# Changing an antibody Fv against an HxlR-type helix-turn-helix protein

The target was an HTH hxlR-type domain-containing protein from Actinomycetes.

Target sequence: MTEAVSTAVDEDDCHRILRAIAIIGIRWTGPILLAGARGARRFKEYRALVPGISDPQLTLRLKQLQERGLIARTVVPSTPVRITYALTPDGEELIAALQPLADWSGRNLRHRNA

Starting Fv, with VH and VL each numbered sequentially: VH: QVQLQQSGAELVKPGASVKLSCKASGYTITDYLMYWVKQRPGQGLEWIGEIFPIVGAANFNEKFKSKATLTVDKSSSTAYMQLSSLTSEDSAVYYCTRGDDFEYWGQGTLVTVSA VL: DIQMTQSPASLSVSVGETVTITCRASENIDNQLAWYQQKQGKSPQLLVYAASNLADGVPSRFSGSGSGTQYSLKINSLQSEDFGSYYCQHDHTTPYTFGGGTKLEIK

Predicted starting complex, target first:
Amino acid sequence: MTEAVSTAVDEDDCHRILRAIAIIGIRWTGPILLAGARGARRFKEYRALVPGISDPQLTLRLKQLQERGLIARTVVPSTPVRITYALTPDGEELIAALQPLADWSGRNLRHRNA
Amino acid sequence: QVQLQQSGAELVKPGASVKLSCKASGYTITDYLMYWVKQRPGQGLEWIGEIFPIVGAANFNEKFKSKATLTVDKSSSTAYMQLSSLTSEDSAVYYCTRGDDFEYWGQGTLVTVSA
Amino acid sequence: DIQMTQSPASLSVSVGETVTITCRASENIDNQLAWYQQKQGKSPQLLVYAASNLADGVPSRFSGSGSGTQYSLKINSLQSEDFGSYYCQHDHTTPYTFGGGTKLEIK
Repeated sequence: MTEAVSTAVDEDDCHRILRAIAIIGIRWTGPILLAGARGARRFKEYRALVPGISDPQLTLRLKQLQERGLIARTVVPSTPVRITYALTPDGEELIAALQPLADWSGRNLRHRNA
Repeated sequence: QVQLQQSGAELVKPGASVKLSCKASGYTITDYLMYWVKQRPGQGLEWIGEIFPIVGAANFNEKFKSKATLTVDKSSSTAYMQLSSLTSEDSAVYYCTRGDDFEYWGQGTLVTVSA
Repeated sequence: DIQMTQSPASLSVSVGETVTITCRASENIDNQLAWYQQKQGKSPQLLVYAASNLADGVPSRFSGSGSGTQYSLKINSLQSEDFGSYYCQHDHTTPYTFGGGTKLEIK
């Protein structure tokens, strides 16, 4: 008998889930990654797509996401100098993995907005 | 070469609406924010608001939130601003400018509201 | 909203003089300030960004300085083509408000 596919989260799965939650659970991180997936590149574009974020918060979060390898900061040699923040392949994969959760939330939590 | 070409002057009556256009060339309109700025004759400049064309998200100076509507037609590379319920206080030159730290400006569109 | 207080409102000077225009923000704007020149009937043209960086093609007689809430635009050895209006603008938070402007007239 092949073992049934377990629906229980084992200890290794729990650690992986908790690490993912620790990343996406930081305030503003999800909205910033979504903004990047929607085409934001420049600082003010992220600010435009993440309502309510302050400049110090956005600066901090972009730096943190860069350090985690989820966003790449590029200095474009131009005048004025341009700095862009683009999702890395890892960042794109992470935001894609959140889509099912976003769909579930839309189906199951929309009555709370009424 | 980046250019922002705005629509021609408008003479309109109080209470009407007007839709101003700003056609972008020399770059992909969806790659940059677009800002709109008001200048009354002989007076200073006021930032009206911004639109990020790739998603159509707009943010406004609270002063203009009920006055202005911002849209973009990606296929024609044209940004639009509609001004509603016009009064004489809306008589001004209106500029579009690219969100590249305001480096590129349209030539301006004069709107005159006359009874 | 951040208020930008620009002075003087107008200035009449001779070619060759040095001019300083000031701009005061109602709160710290962290050097997120631009200066524009606008000639009669024309669109504004960017002179300075991030408080002190000259835009491409701007003559070196222009310079920007300041920090926090206090900023200045200096024009050394004024030329006849420098007359017009000058504006500061912050881009710290929306709305990105402008100063009231300075009209620079050549005697």

All structures and binding outcomes here are model predictions, so experiments might show something different.

## Trial 1: VH Glu103→Asn

With VH Glu103→Asn engineered into the starting design, the target was predicted to find it a looser partner. Glu103, in CDR-H3, had formed a salt bridge with Arg82 on a target strand. Asparagine is shorter and uncharged, so losing that attraction was a plausible cause, although the variant could not be placed reliably on the target. The starting design remained the running best.

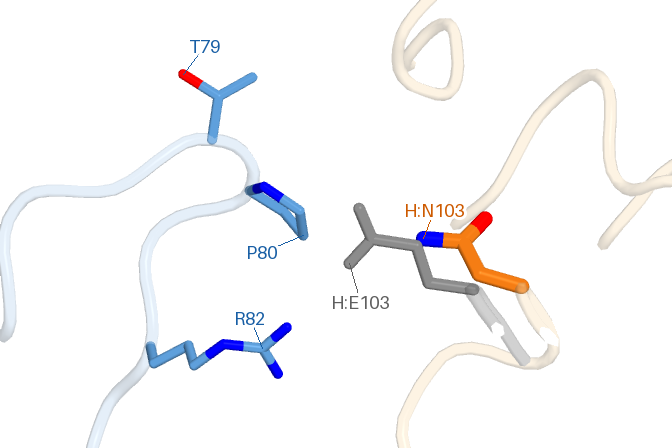
VH Glu103→Asn is shown with target Thr79, Pro80 and Arg82, with the old side chain gray, the new one orange and the target residues blue. Only one of the repeated predictions is pictured each time, with dashes for its possible hydrogen bonds; the text counts only contacts that most of the models share.

## Trial 2: VL Thr93→Gly

Once VL Thr93→Gly was made, the binder was predicted to grip the target more tightly than the running best did. Thr93, in CDR-L3, had only grazed target Arg47. Glycine grazed both Arg47 and Asp55, while neighboring VL His92 lost a backbone hydrogen bond to Arg47. These contacts did not explain the gain, though glycine's backbone freedom may have let the loop settle more comfortably. The change was carried forward.

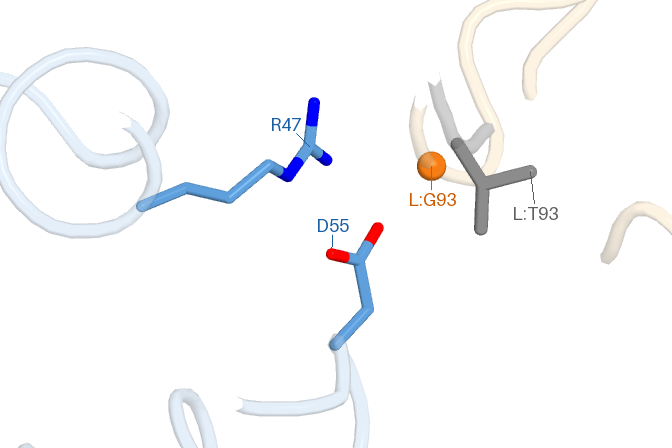
VL Thr93→Gly is shown with target Arg47 and Asp55.

## Trial 3: VH Phe52→Arg

From what the model said, VH Phe52→Arg likely diminished binding greatly. Phe52, in CDR-H2, had rested against target Gly39, Ala40, Glu45 and Leu49, whereas the variant had no dependable binding position. A flat, nonpolar ring suits the backbone and aliphatic surfaces of such a patch, and a flexible, charged arginine was probably costly to bury there. Phenylalanine stayed.

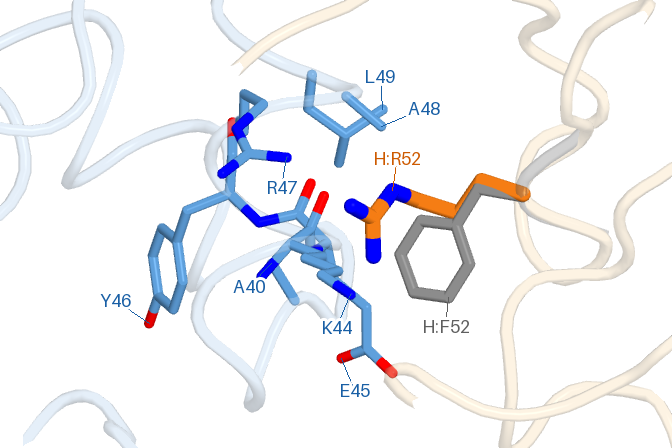
VH Phe52→Arg is overlaid on the earlier design's pose, with target Ala40, Lys44, Glu45, Tyr46, Arg47, Ala48 and Leu49.

## Trial 4: VH Ala57→Pro

The VH Ala57→Pro variant was expected to bind the target more weakly than the running best. Ala57, in CDR-H2, had lightly brushed target Leu49, and proline kept no consistent contact. Proline also restricts the backbone and lacks an amide hydrogen, so it may have bent the loop unfavorably. The change was dropped.

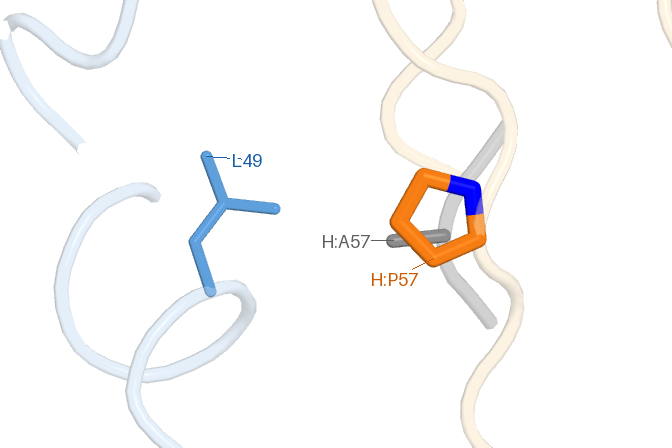
VH Ala57→Pro is shown with target Leu49.

## Trial 5: VH Ala57→Val + VH Asp101→Tyr

With VH Ala57→Val + VH Asp101→Tyr built in, the Fv was predicted to be a tighter partner for the target. Valine settled against target Leu49, which alanine had scarcely reached. In CDR-H3, position 101 exchanged a salt bridge with target Arg82 for tyrosine's contact with Pro80.

Both new pairings made chemical sense, since valine adds hydrophobic surface and aromatic rings sit well against proline. This trial could not divide the credit between them, and both entered the running best.

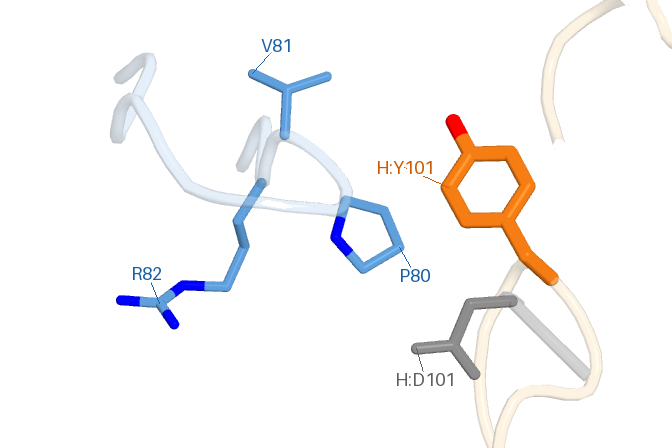
VH Asp101→Tyr is shown with target Pro80, Val81 and Arg82.

## Trial 6: VH Leu33→Tyr

Once VH Leu33→Tyr was made, the modelled grip was far looser than that of the running best. Leu33, in CDR-H1, had lain against Lys44 and Glu45 on a target helix, and no trustworthy arrangement emerged for the variant. Leucine can fit along the hydrocarbon stems of charged residues, where the larger, rigid tyrosine may have lacked room. Leucine was retained.

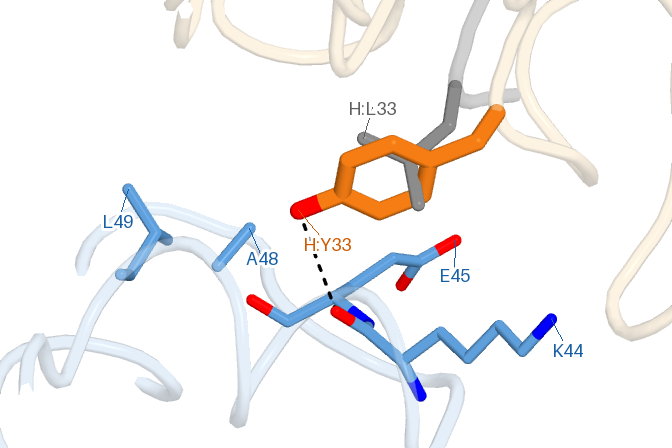
VH Leu33→Tyr is shown with target Lys44, Glu45, Ala48 and Leu49.

## Trial 7: VH Tyr32→Ser + VH Tyr101→Asp

According to the model, VH Tyr32→Ser + VH Tyr101→Asp likely had little effect on binding. Tyr32, in CDR-H1, had leaned on target Arg42, while serine only skimmed Arg42 and Glu45. Aspartate at 101 kept just a trace of the contact with target Pro80, and VH Ile54 gained contact with target Gly39. The two changes could have been individually neutral or could have offset each other. Neither was kept.

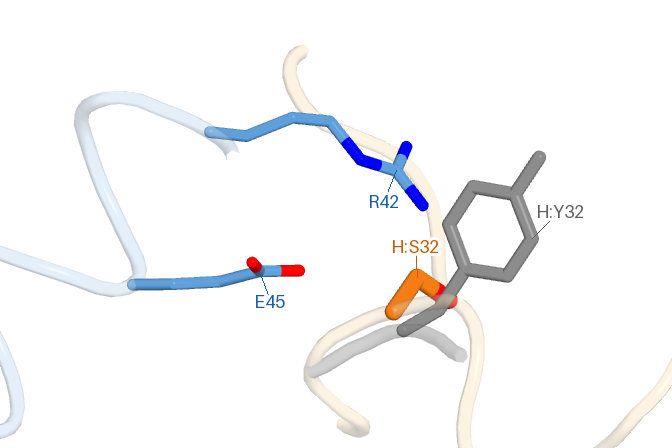
VH Tyr32→Ser is shown with target Arg42 and Glu45.

## Trial 8: VH Tyr101→Leu + VL Gly93→Thr

The VH Tyr101→Leu + VL Gly93→Thr variant was expected to bind far more weakly than the running best. Tyr101 had covered target Pro80, and Gly93 had brushed target Arg47 and Asp55; the new contacts were too uncertain to read. Restoring threonine undid the favorable change of trial 2, and removing the aromatic ring may have added to the cost. Both changes were discarded.

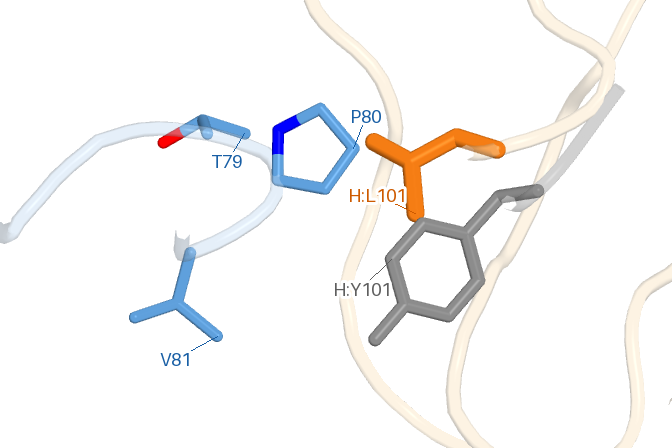
VH Tyr101→Leu is overlaid on the earlier design's pose, with target Thr79, Pro80 and Val81.

## Trial 9: VH Phe52→Asn

With VH Phe52→Asn introduced, the target was predicted to find the binder a much looser partner. The change removed the ring spanning target Gly39, Ala40, Glu45 and Leu49, and the model could not settle on a complex. A small polar residue had now fared poorly here, as had a long charged one, suggesting that the patch needed broad nonpolar coverage. Phe52 again stayed.

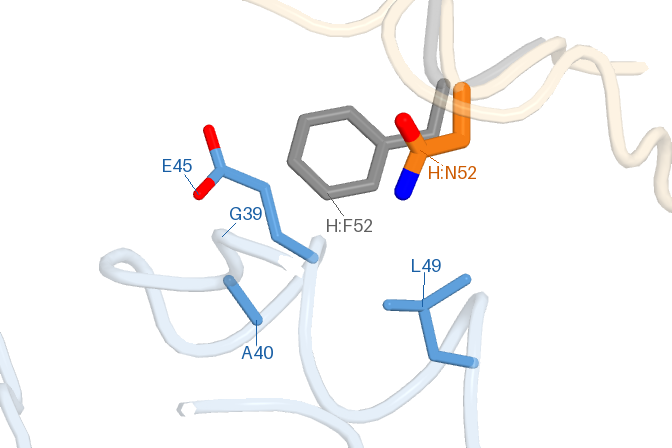
VH Phe52→Asn is overlaid on the earlier design's pose, with target Gly39, Ala40, Glu45 and Leu49.

## Trial 10: VH Tyr32→Gly

Once VH Tyr32→Gly was made, the binder was computed to hold the target more tightly than the running best did. Tyrosine's contact with target Arg42 disappeared, leaving glycine in faint contact with Glu45. Neighboring VH Asp31 traded its backbone hydrogen bond to Arg42 for a salt bridge, although the positive VH Arg98 also came near that arginine.

Removing the ring may have let Asp31 and Arg42 pair their charges, outweighing both the lost packing and the new repulsion. Gly32 was carried forward.

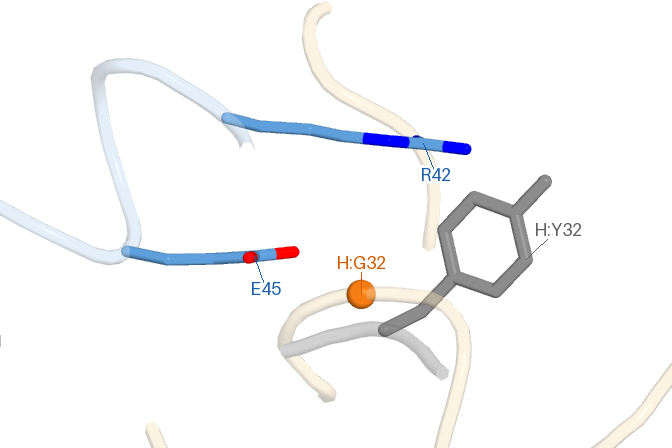
VH Tyr32→Gly is shown with target Arg42 and Glu45.

## Trial 11: VH Asp100→Trp

The model indicated that VH Asp100→Trp likely weakened binding severely. Asp100, in CDR-H3, had made a backbone hydrogen bond to target Lys44, and the variant's placement was unresolved. A backbone bond can survive a substitution, but only if the loop stays in place. Tryptophan's bulk may have displaced it, while also removing a negative charge near target Arg42 and Lys44. Aspartate was kept.

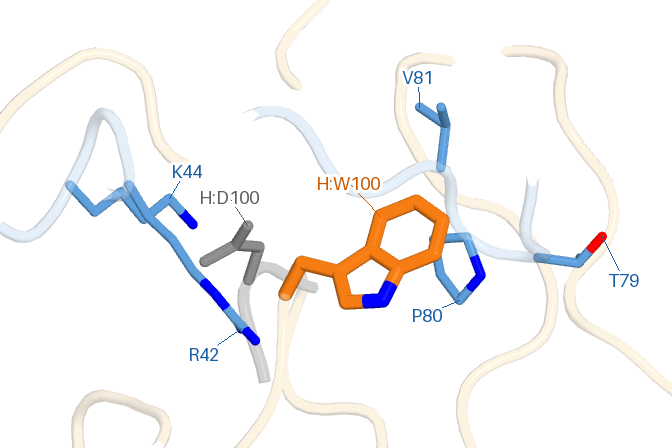
VH Asp100→Trp is overlaid on the earlier design's pose, with target Arg42, Lys44, Thr79, Pro80 and Val81.

## Trial 12: VH Tyr101→Met

Compared with the running best, the VH Tyr101→Met variant was expected to bind more weakly. Both side chains lay against target Pro80, so the contacts alone did not explain the difference. A rigid aromatic face probably matched the proline ring better than flexible methionine, an interpretation also compatible with the leucine variant in trial 8. Tyrosine remained.

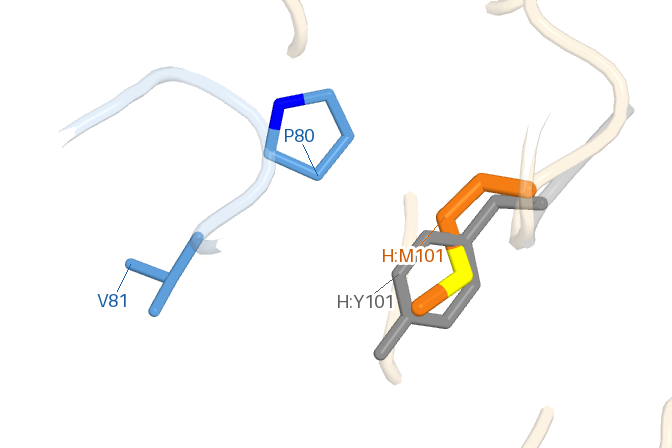
VH Tyr101→Met is shown with target Pro80 and Val81.

## Trial 13: VH Tyr35→Leu + VL Gly93→Ser

With VH Tyr35→Leu + VL Gly93→Ser engineered in, the Fv was predicted to be a far looser partner. Tyr35, in CDR-H1, had just reached target Lys44, whereas leucine made no lasting contact. Serine preserved glycine's glancing contacts with target Arg47 and Asp55. Elsewhere, target Glu45 gained a backbone hydrogen bond with VH Gly32 but came close to the like-charged VH Asp31.

These shifts did not account for so large a loss. Either replaced residue might have supported the shape of its loop, and neither change was kept.

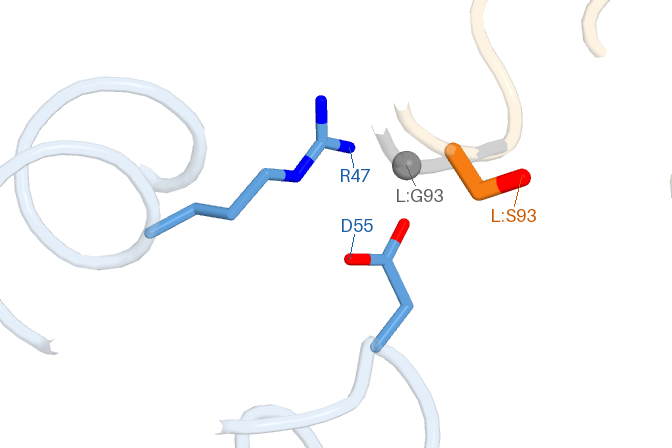
VL Gly93→Ser is shown with target Arg47 and Asp55.

## Trial 14: VL Tyr96→Glu

Once VL Tyr96→Glu was made, the predicted grip was tighter than that of the running best. Tyr96, in CDR-L3, had rested against target Arg47 and hydrogen-bonded to it. Glutamate formed salt bridges with both Lys44 and Arg47, which sit about a helical turn apart, and this charge matching probably drove the gain.

VH Leu33 also gained contact with target Ala48, and VH Gly32 made a backbone hydrogen bond to target Glu45, with the acidic VH Asp31 now close by. Glu96 joined the running best.

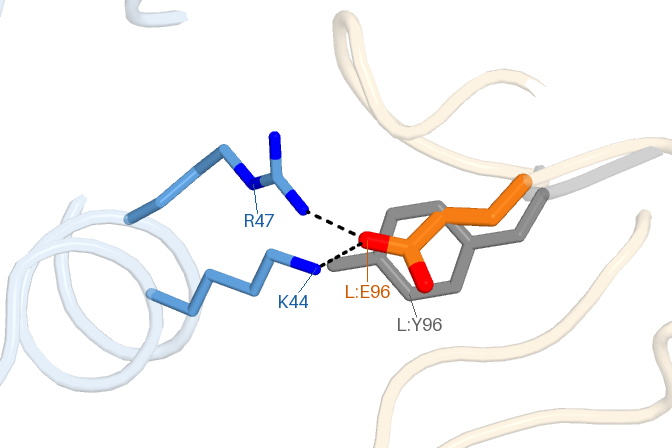
VL Tyr96→Glu is shown with target Lys44 and Arg47.

## Trial 15: VL Asp56→Glu

From what the model said, VL Asp56→Glu likely left binding about the same. Asp56, in CDR-L2, had sat against target Thr79. The longer glutamate found no regular partner, and the framework residue VL Tyr49 also lost contact with Thr79. That these losses mattered so little suggested that Thr79 was a minor contributor. The running best kept aspartate.

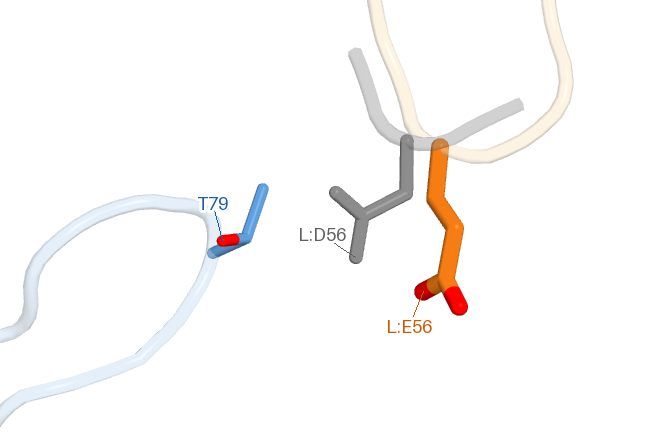
VL Asp56→Glu is shown with target Thr79.

## Trial 16: VH Glu50→Ile + VL Gly93→Lys

The VH Glu50→Ile + VL Gly93→Lys variant was expected to bind much more weakly than the running best. Glu50, in CDR-H2, had made marginal contact with target Ala48, as had Gly93 with target Arg47 and Asp55. The variant yielded no reliable complex. Removing an acid and adding a base may have been unfavorable opposite target Lys44 and Arg47, and losing glycine may have strained CDR-L3. The effects could not be separated, and both changes were dropped.

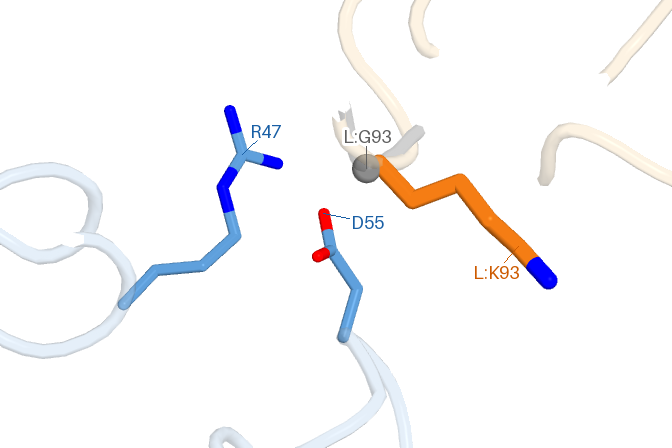
VL Gly93→Lys is overlaid on the earlier design's pose, with target Arg47 and Asp55.

## Trial 17: VH Arg98→Lys

With VH Arg98→Lys in place, the target was predicted to find the binder an essentially unchanged partner. Arg98, in CDR-H3, had stood near the like-charged target Arg42, while lysine had no persistent target contact. Removing that close approach brought no clear benefit, so the repulsion may have been mild. Arginine stayed.

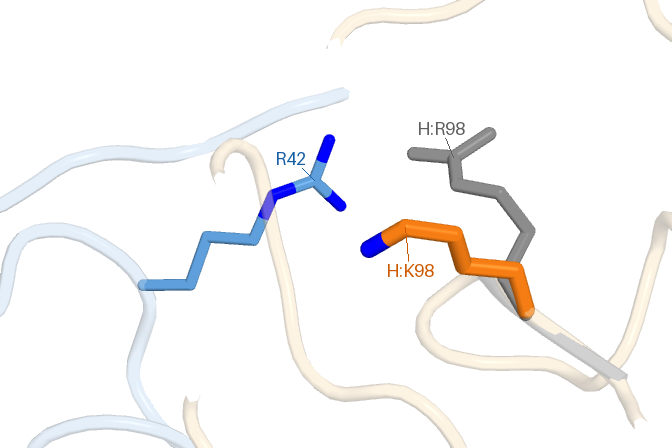
VH Arg98→Lys is shown with target Arg42.

## The final design and what the target favored

The best design overall came from trial 14 and carried VH Tyr32→Gly + VH Ala57→Val + VH Asp101→Tyr + VL Thr93→Gly + VL Tyr96→Glu. It was predicted to bind far better than the starting design, with a confidently modelled interface.

Final Fv: VH: QVQLQQSGAELVKPGASVKLSCKASGYTITDGLMYWVKQRPGQGLEWIGEIFPIVGVANFNEKFKSKATLTVDKSSSTAYMQLSSLTSEDSAVYYCTRGDYFEYWGQGTLVTVSA VL: DIQMTQSPASLSVSVGETVTITCRASENIDNQLAWYQQKQGKSPQLLVYAASNLADGVPSRFSGSGSGTQYSLKINSLQSEDFGSYYCQHDHGTPETFGGGTKLEIK

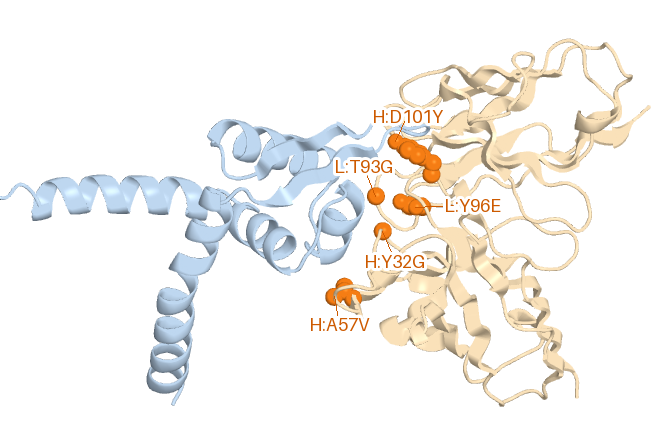
The whole final complex is shown with the target pale blue, the binder pale orange and the side chains that differ from the start as orange spheres.

The predictions favored acidic side chains opposite the target's basic ones. VL Glu96 paired with target Lys44 and Arg47, VL Asp91 with Lys44, VH Asp100 with Arg42, and VH Asp31 with Arg42 and Arg82.

They also favored closely fitted nonpolar surfaces: VH Phe52 over the target patch around Ala40 and Leu49, VH Leu33 along the target helix, and an aromatic VH Tyr101 on target Pro80. VH Val57 extended the contact with Leu49, though it was never tested alone. Glycine was preferred to the starting residue at both VH 32 and VL 93, perhaps for the room and flexibility it allowed.

The predictions argued against polar or charged replacements for VH Phe52, bulky aromatics at VH 33 or 100, proline at VH 57 and asparagine in place of VH Glu103. Larger residues at VL 93 also looked risky, although serine and lysine were tried only alongside other changes.